Mutating an antibody against a Spo0E family phosphatase

The target is an aspartyl-phosphate phosphatase Spo0E family protein from Paenibacillus.

Target sequence: MMGLSEKIRNRVMRMEIQEQICRMKKELLRIAERNRMNLLHPDVIRVSQELDVLIVKSMVRGTKTA

Starting antibody Fv, numbered sequentially along each chain: VH: QVQLQESGPGLVKPSETLSLTCTVSGGSISGRGQAWGWIRQPPGKGLEWIGSINYHEVAVYNPSLKSRVTISVDTSKNQFSLKMNSMTAADTAVYYCARATGTPSDYGNGRSYGYFDYWGQGTLVTVSS VL: QSALTQPPSVSGAPGQRVAISCTGSSANIGGGYGVHWYQQLPRTAPKLLIYGNSNRPSGVPDRFSGSQSGTSASLVITGLQPEDEADYFCQSFDSSLSSLVFGTGTKVTVL

Here is the predicted structure of the unmutated complex.
């Protein structure tokens, strides 16, 4: 029972990180569009950094993102 | 030292699709503050920017070419690519891949769209009927 | 109609000074997007020469200098050398075209 409850909790955490990654990818596109697709704009770079952090977190928890 | 190398066919028939790949070595394509561009030069003429892409697959295109151009990136292979549909004789050119970058102070004002600090050697693409 | 216009050619004897203009508009150079310069030796890829109006990358001789004023930019070569014989292109961003733009190019001939 303890093993099953922890297994469910870990799956929920992985889904939360994947949802955050998906949302951040959409935000990156929106920020780029808002800034005339300047890929070097400070806000585009900032959101790219935030997305990188989430991707690394998903790998540490054993969740792989391509 | 970052190096870029274009690869793909040198001859394309009219109305067909050009497909080129740029392989990046000596550095990672997955750098923030960088973009990866395609530029072409018809023989004896000037340079035309086609488009650029970053490592998160956000692409920007020259509006005059956008309807027939697709740029993509494959970070696992350290490569980015160009597809251009509906080729005509007017598209005969040397095609370059290049890295776009800026300085940290350029990042702060949002007006730096970057400059190309590393270029591939170029590949001639001839469109011949 | 090109967004950045350069003279087709300029020439000078070794040791002389040549200047290459890049004439733009308020939509590009006058908008503060920066001007970059590239040297293209015969049958080679362009090479970055000047970035951000006046900055030289490491390895570019100080006889190359750039400046920007209003809607125009200039590249100056002092102490002209035979190896400076090449095509030179300015580059910026144009807000009305929503595109990176290159100048029409200038061939420098060393007499």
């Amino acid at each position: 029972m303890m093993g099953l409850s922890e297994k469910i909790r870990n799956r929920v955490m992985r889904m939360e990180i994947q949802e955050q990654i998906c949302r951040m990818k959409k935000e990156l596109l929106r920020i780029a569009e808002r800034n005339r697709m300047n890929l070097l704009h400070p806000d585009v770079i900032r959101v790219s950094q935030e997305l990188d952090v989430l991707i690394v977190k998903s790998m540490v928890r054993g969740t792989k993102t391509a | 030292q970052v190096q870029l190398q274009e690869s793909g066919p040198g001859l394309v028939k009219p109305s067909e699709t050009l497909s080129l790949t740029c392989t990046v070595s000596g550095g990672s394509i997955s750098g923030r503050g960088q973009a990866w561009g395609w530029i072409r030069q018809p023989p004896g003429k000037g340079l035309e920017w086609i488009g650029s892409i970053n490592y998160h697959e956000v692409a920007v295109y020259n509006p005059s070419l956008k309807s027939r151009v697709t740029i993509s990136v494959d970070t696992s292979k350290n490569q980015f690519s160009l597809k251009m549909n509906s080729m005509t004789a007017a598209d005969t050119a040397v095609y370059y891949c290049a890295r776009a970058t800026g300085t940290p102070s350029d990042y702060g004002n949002g007006r730096s769209y970057g400059y190309f600090d590393y270029w591939g050697q170029g590949t001639l693409v001839t469109v011949s009927s | 109609q090109s967004a950045l216009t350069q003279p087709p050619s300029v020439s000078g004897a070794p040791g002389q000074r040549v200047a290459i203009s890049c004439t733009g508009s308020s939509a590009n150079i006058g908008g503060g997007y920066g001007v970059h310069w590239y040297q293209q030796l015969p049958r080679t890829a362009p090479k970055l020469l000047i970035y951000g109006n006046s900055n030289r990358p490491s390895g570019v001789p100080d006889r190359f200098s750039g400046s920007q004023s209003g809607t125009s930019a200039s590249l100056v070569i002092t102490g002209l050398q035979p190896e400076d014989e090449a095509d030179y292109f300015c580059q910026s961003f144009d807000s009305s075209l929503s595109s990176l733009v290159f100048g029409t190019g200038t061939k420098v001939t060393v007499l």

All structures and outcomes here are computed predictions, and none has been confirmed by experiment.

Is a mutant of the starting design with heavy-chain Ala35 to Met and His56 to Leu harmful or helpful to binding?

Result: Very harmful, by prediction, so the starting design remains the current lead. Ala35 in CDR-H1 rests against target Leu39, while His56 in CDR-H2 lies against target Leu28, Ser48 and Leu51 and hydrogen bonds to Asp52. The mutant cannot be placed reliably on the target. Leucine cannot make that hydrogen bond, and methionine may crowd a space suited to alanine, but either mutation could be responsible.

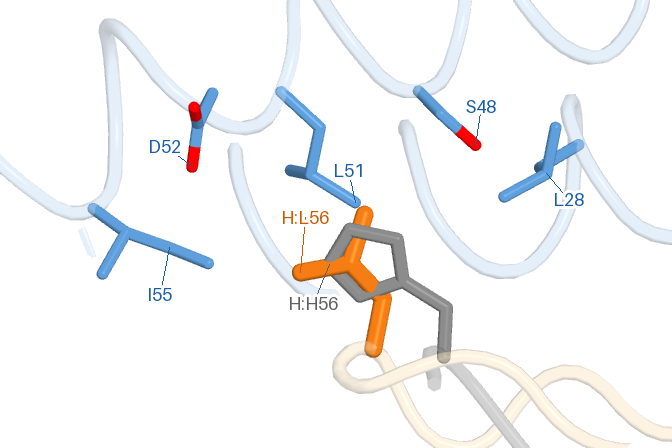
Heavy-chain His56 to Leu, with the old side chain in gray, the new one in orange, and target Leu28, Ser48, Leu51, Asp52 and Ile55 in blue. Each close-up shows one of several predicted models, with close polar atoms joined by dashes; the description keeps to bonds found in a majority of the models.

What do heavy-chain Ser52 to Asp and Ser112 to Thr do to the strength of the complex?

Result: Nothing notable is predicted, and neither is kept. Position 52 in CDR-H2 only grazes target Leu39 with either side chain. Position 112 in CDR-H3 bonds to target Asn38 through its backbone, which threonine also does. Elsewhere, heavy-chain Tyr113 gains a hydrogen bond to the backbone of target Arg36, and light-chain Phe93 settles against that arginine. Heavy-chain Arg111 also comes close to it, however, and repulsion between the positive charges may offset the new contacts.

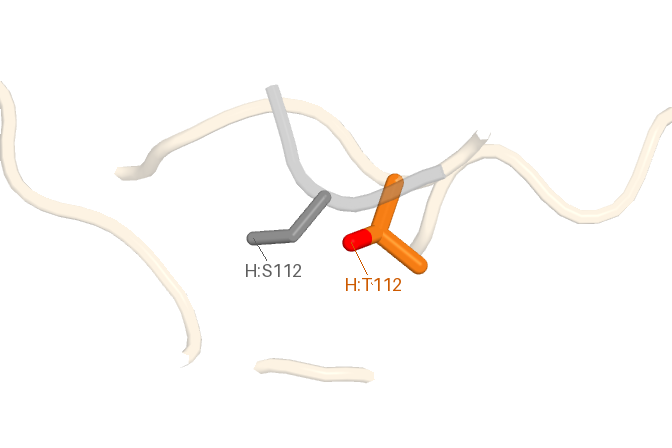
Heavy-chain Ser112 to Thr, with no target residue near enough to draw.

How does heavy-chain Ala59 to Trp affect how well the antibody recognises the target?

Result: Predicted recognition improves, and this mutant becomes the current lead. This CDR-H2 position makes only glancing contact with target Met37 before and after, despite the much larger side chain, so the contacts do not explain the gain.

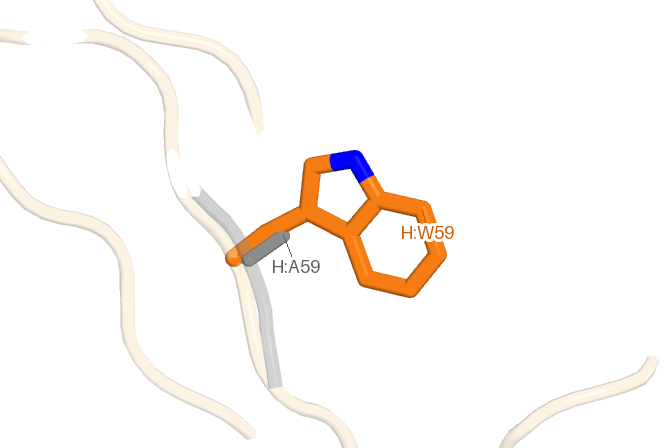
Heavy-chain Ala59 to Trp, with no target residue within drawing range.

How does heavy-chain Thr101 to Gly alter the interaction with the target?

Result: The modelled interaction is greatly diminished, and Thr101 stays. This CDR-H3 residue only brushes target Leu40, yet without it no dependable binding arrangement emerges. Glycine removes a branched side chain and frees the backbone, so threonine may matter mainly for holding the loop in shape.

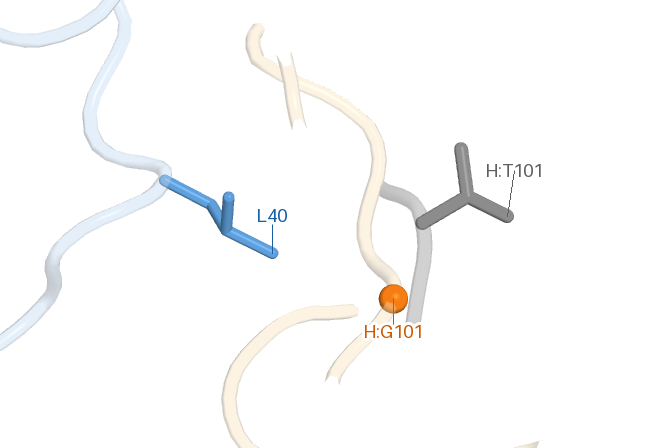
Heavy-chain Thr101 to Gly beside target Leu40.

Is heavy-chain Tyr113 to Ser a gain, a loss or neutral for binding?

Result: A large predicted loss, so the current lead is unchanged. Tyr113 in CDR-H3 lies against target Asn38, whereas the serine mutant has no well-defined position on the target. Serine keeps a hydroxyl but lacks the ring's reach and broad surface, which suggests that these are what the site needs.

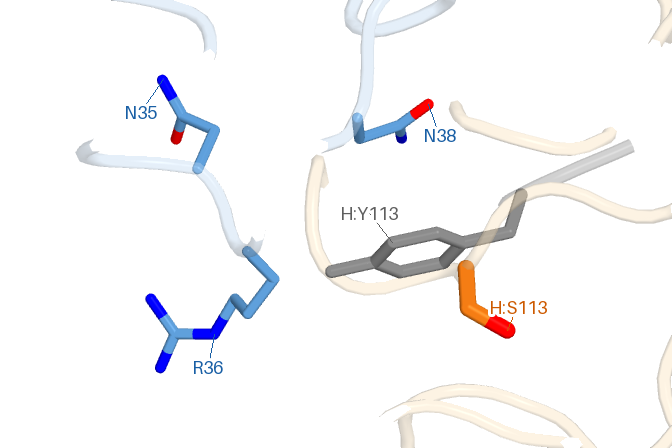
Heavy-chain Tyr113 to Ser with target Asn35, Arg36 and Asn38.

Might a mutant with heavy-chain Asp106 to Phe and Gly110 to Phe bind the target more poorly?

Result: Yes, much poorer binding is expected, and both CDR-H3 mutations are dropped. Position 106 has no consistent target contact in either form. Gly110 makes a backbone hydrogen bond to target Asn38, which Phe110 exchanges for contact with target Pro42. The new nonpolar contact may be a poor substitute for that bond, although replacing the charged Asp106 could also disturb the loop.

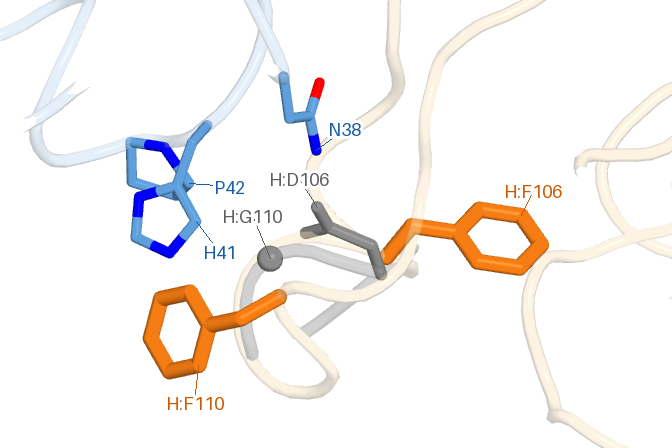
Heavy-chain Gly110 to Phe and Asp106 to Phe with target Asn38, His41 and Pro42.

Is heavy-chain Gly33 to Arg harmful or helpful?

Result: Helpful, according to the prediction, and Arg33 joins Trp59 in the current lead. Gly33 in CDR-H1 scarcely reaches target Leu40 and Ile45, but arginine packs against Ile45. Heavy-chain Arg32 now also meets Ile45, and heavy-chain Tyr55 meets target Ser48. Arginine has a long hydrocarbon stem beneath its charged tip, so the benefit plausibly comes from covering the nonpolar isoleucine and tightening the packing nearby.

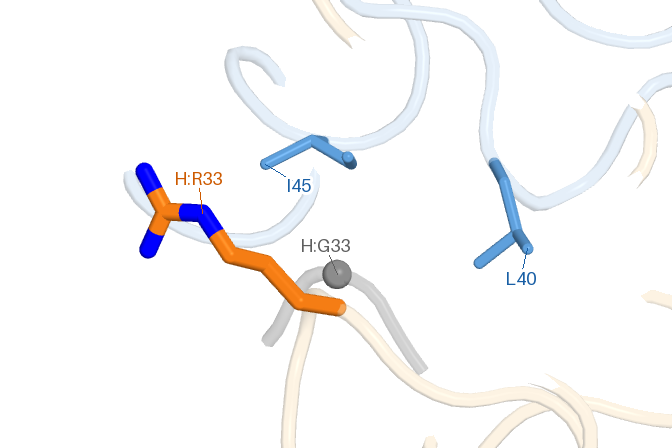
Heavy-chain Gly33 to Arg beside target Leu40 and Ile45.

What does heavy-chain Tyr113 to Gln do to the strength of the complex?

Result: It sharply weakens the modelled complex and is not kept. Glutamine preserves the contact with target Asn38 and adds a hydrogen bond to the backbone of target Arg36, while light-chain Phe93 gains contact with that arginine. These contacts do not account for the loss. As with serine, the missing aromatic ring may be the cause.

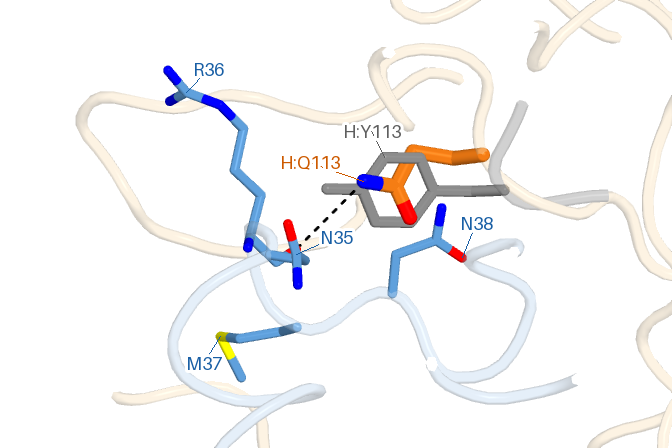
Heavy-chain Tyr113 to Gln with target Asn35, Arg36, Met37 and Asn38.

What effect does heavy-chain Gly114 to Asn have on recognition of the target?

Result: Predicted recognition suffers badly, and Gly114 stays. Asparagine turns a marginal contact with target Leu40 into a closer one, but it brings a polar amide up to a nonpolar side chain. That mismatch could explain the loss, as could a need for glycine's backbone freedom in this part of CDR-H3.

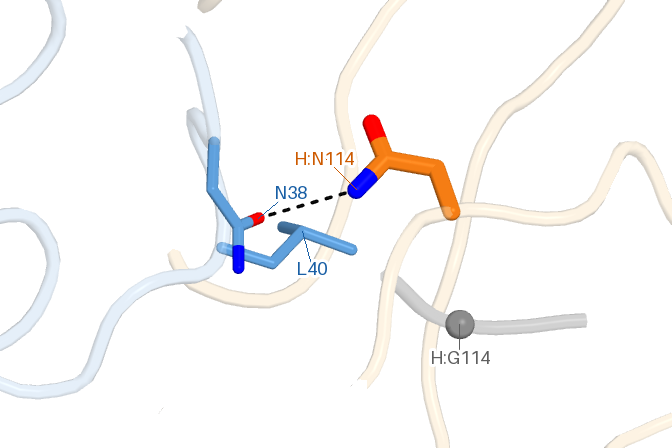
Heavy-chain Gly114 to Asn beside target Asn38 and Leu40.

In what way does heavy-chain Tyr55 to Phe change the interaction?

Result: The computed interaction is severely diminished, so the current lead keeps Tyr55. This CDR-H2 tyrosine sits against target Ser48 and Asp52 and hydrogen bonds to the aspartate. With phenylalanine, the antibody's placement becomes uncertain. Only the hydroxyl has been removed, which points to its bond with the target carboxylate as an important anchor.

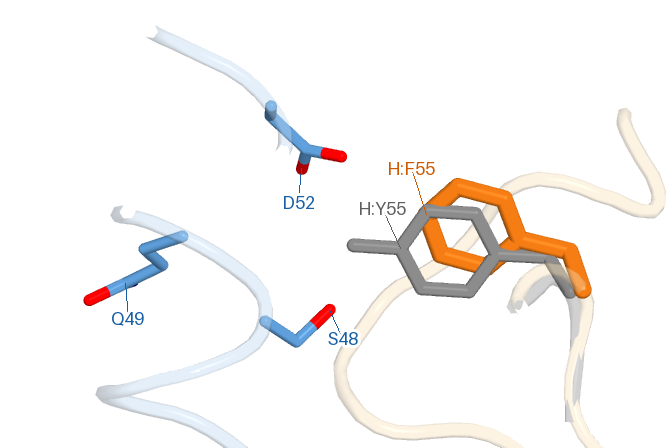
Heavy-chain Tyr55 to Phe with target Ser48, Gln49 and Asp52.

Does heavy-chain Tyr113 to Leu count as a gain, a loss or neutral for binding?

Result: A large loss is predicted, and tyrosine is retained. Leucine still lies against target Asn38, and heavy-chain Arg32 gains a salt bridge to target Asp52, so the contacts again offer no explanation. Small polar, longer polar and aliphatic replacements have all fared badly, suggesting that tyrosine's size and flat ring matter more than simply touching Asn38.

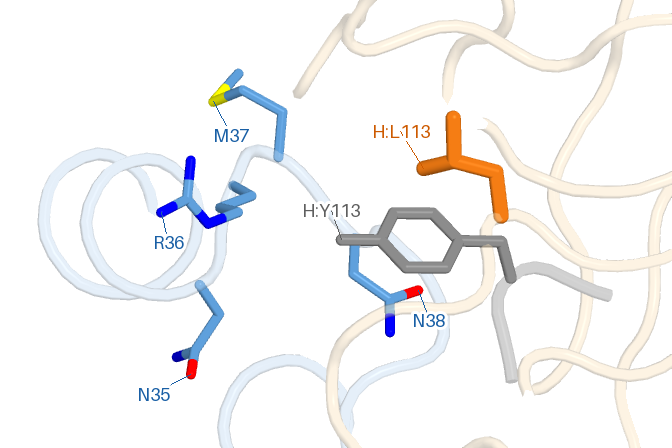
Heavy-chain Tyr113 to Leu with target Asn35, Arg36, Met37 and Asn38.

Might heavy-chain Arg33 to Phe together with Asn54 to Val make binding poorer?

Result: Yes, far poorer binding is expected, and neither mutation is carried forward. In the current lead, Arg33 covers target Ile45, and Asn54 in CDR-H2 lightly touches target Leu39, Val44 and Ser48. The mutant yields no trustworthy complex. A rigid ring may fit less well than flexible arginine, or valine may distort the loop bearing heavy-chain Tyr55 and His56; the two effects cannot be separated.

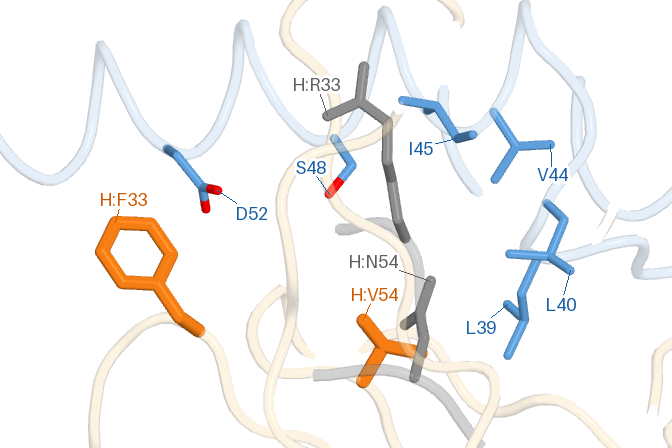
Heavy-chain Asn54 to Val and Arg33 to Phe with target Leu39, Leu40, Val44, Ile45, Ser48 and Asp52.

Is the pairing of heavy-chain Gly110 to Pro and Arg111 to Lys harmful or helpful?

Result: Harmful, by prediction, and the current lead stands. Pro110 keeps the backbone hydrogen bond to target Asn38 and adds contact with target His41, while Lys111 loses arginine's faint contact with Asn38. Both mutants that replace Gly110 fare worse, consistent with a need for flexibility there, but each carries a second mutation that could be to blame.

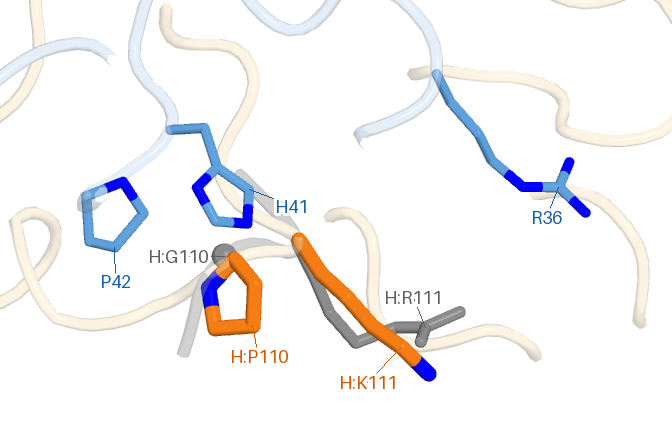
Heavy-chain Gly110 to Pro and Arg111 to Lys with target Arg36, His41 and Pro42.

What does heavy-chain Ile53 to Thr do to the strength of the complex?

Result: It is predicted to weaken it greatly, so Ile53 stays. Both side chains merely skim target Leu39, leaving the loss unexplained by direct contact. Isoleucine may support CDR-H2 from within in a way that the smaller, more polar threonine cannot.

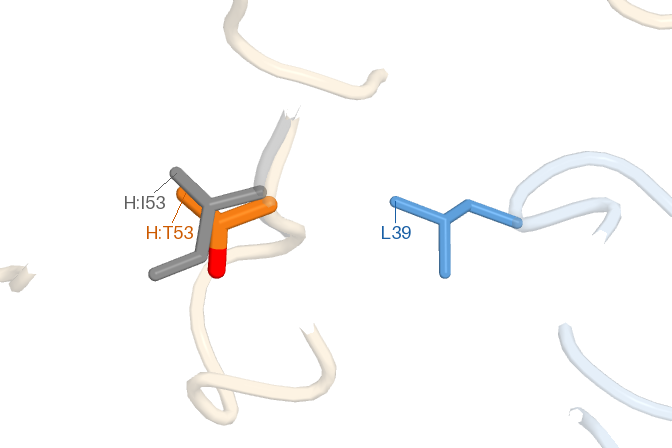
Heavy-chain Ile53 to Thr beside target Leu39.

How do heavy-chain Gly102 to Ile and Tyr107 to Leu affect recognition of the target?

Result: Predicted recognition improves, and both CDR-H3 mutations enter the current lead. Gly102 hardly reaches target Leu40, whereas isoleucine packs against it. Tyr107 has no lasting target contact, whereas leucine lightly touches Leu40, Pro42 and Ile45. Aliphatic side chains plausibly suit this nonpolar patch, though neither mutation can be credited alone.

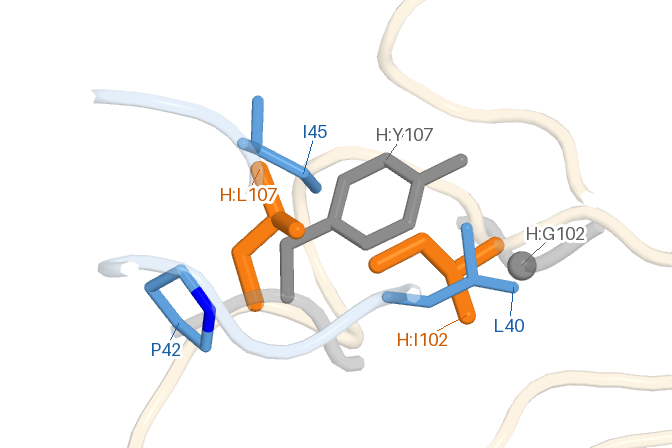
Heavy-chain Tyr107 to Leu and Gly102 to Ile with target Leu40, Pro42 and Ile45.

The best design overall carries heavy-chain Gly33 to Arg, Ala59 to Trp, Gly102 to Ile and Tyr107 to Leu, with the light chain unchanged. Its interface is confidently modelled, and it is predicted to bind far better than the starting design.

Final sequence: VH: QVQLQESGPGLVKPSETLSLTCTVSGGSISGRRQAWGWIRQPPGKGLEWIGSINYHEVWVYNPSLKSRVTISVDTSKNQFSLKMNSMTAADTAVYYCARATITPSDLGNGRSYGYFDYWGQGTLVTVSS VL: QSALTQPPSVSGAPGQRVAISCTGSSANIGGGYGVHWYQQLPRTAPKLLIYGNSNRPSGVPDRFSGSQSGTSASLVITGLQPEDEADYFCQSFDSSLSSLVFGTGTKVTVL

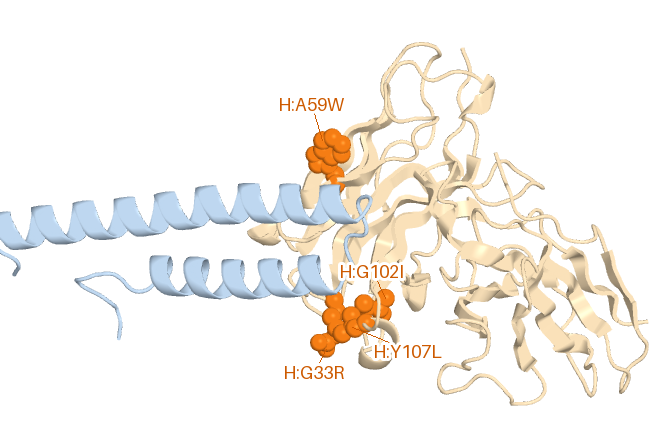
The whole final complex, with the target in pale blue, the antibody in pale orange, and side chains that differ from the start as orange spheres.

The predictions favor an interface carried by the heavy chain, with two polar anchors. At one, heavy-chain Tyr55 and His56 offer hydrogen-bonding rings to target Asp52. At the other, the backbones of heavy-chain Gly110 and Ser112 bond to target Asn38, while heavy-chain Tyr113 lies against it and, in the final design, bonds to the backbone of target Arg36.

Around these anchors, the predictions favor well-fitted nonpolar contact. Heavy-chain Ala35, Val58 and Val60 gather around target Leu39, and the long heavy-chain Arg32 and Arg33 cover target Ile45. The aliphatic heavy-chain pair Ile102 and Leu107 is favored near target Leu40, and heavy-chain Trp59 helps for reasons the contacts do not reveal.

Within the heavy chain, the predictions argue against removing the Tyr55 hydroxyl, giving up the Tyr113 ring or putting asparagine at position 114, and more tentatively against replacing Gly110. They also favor keeping Ile53 and Thr101, which hardly touch the target but may hold the binding loops in shape.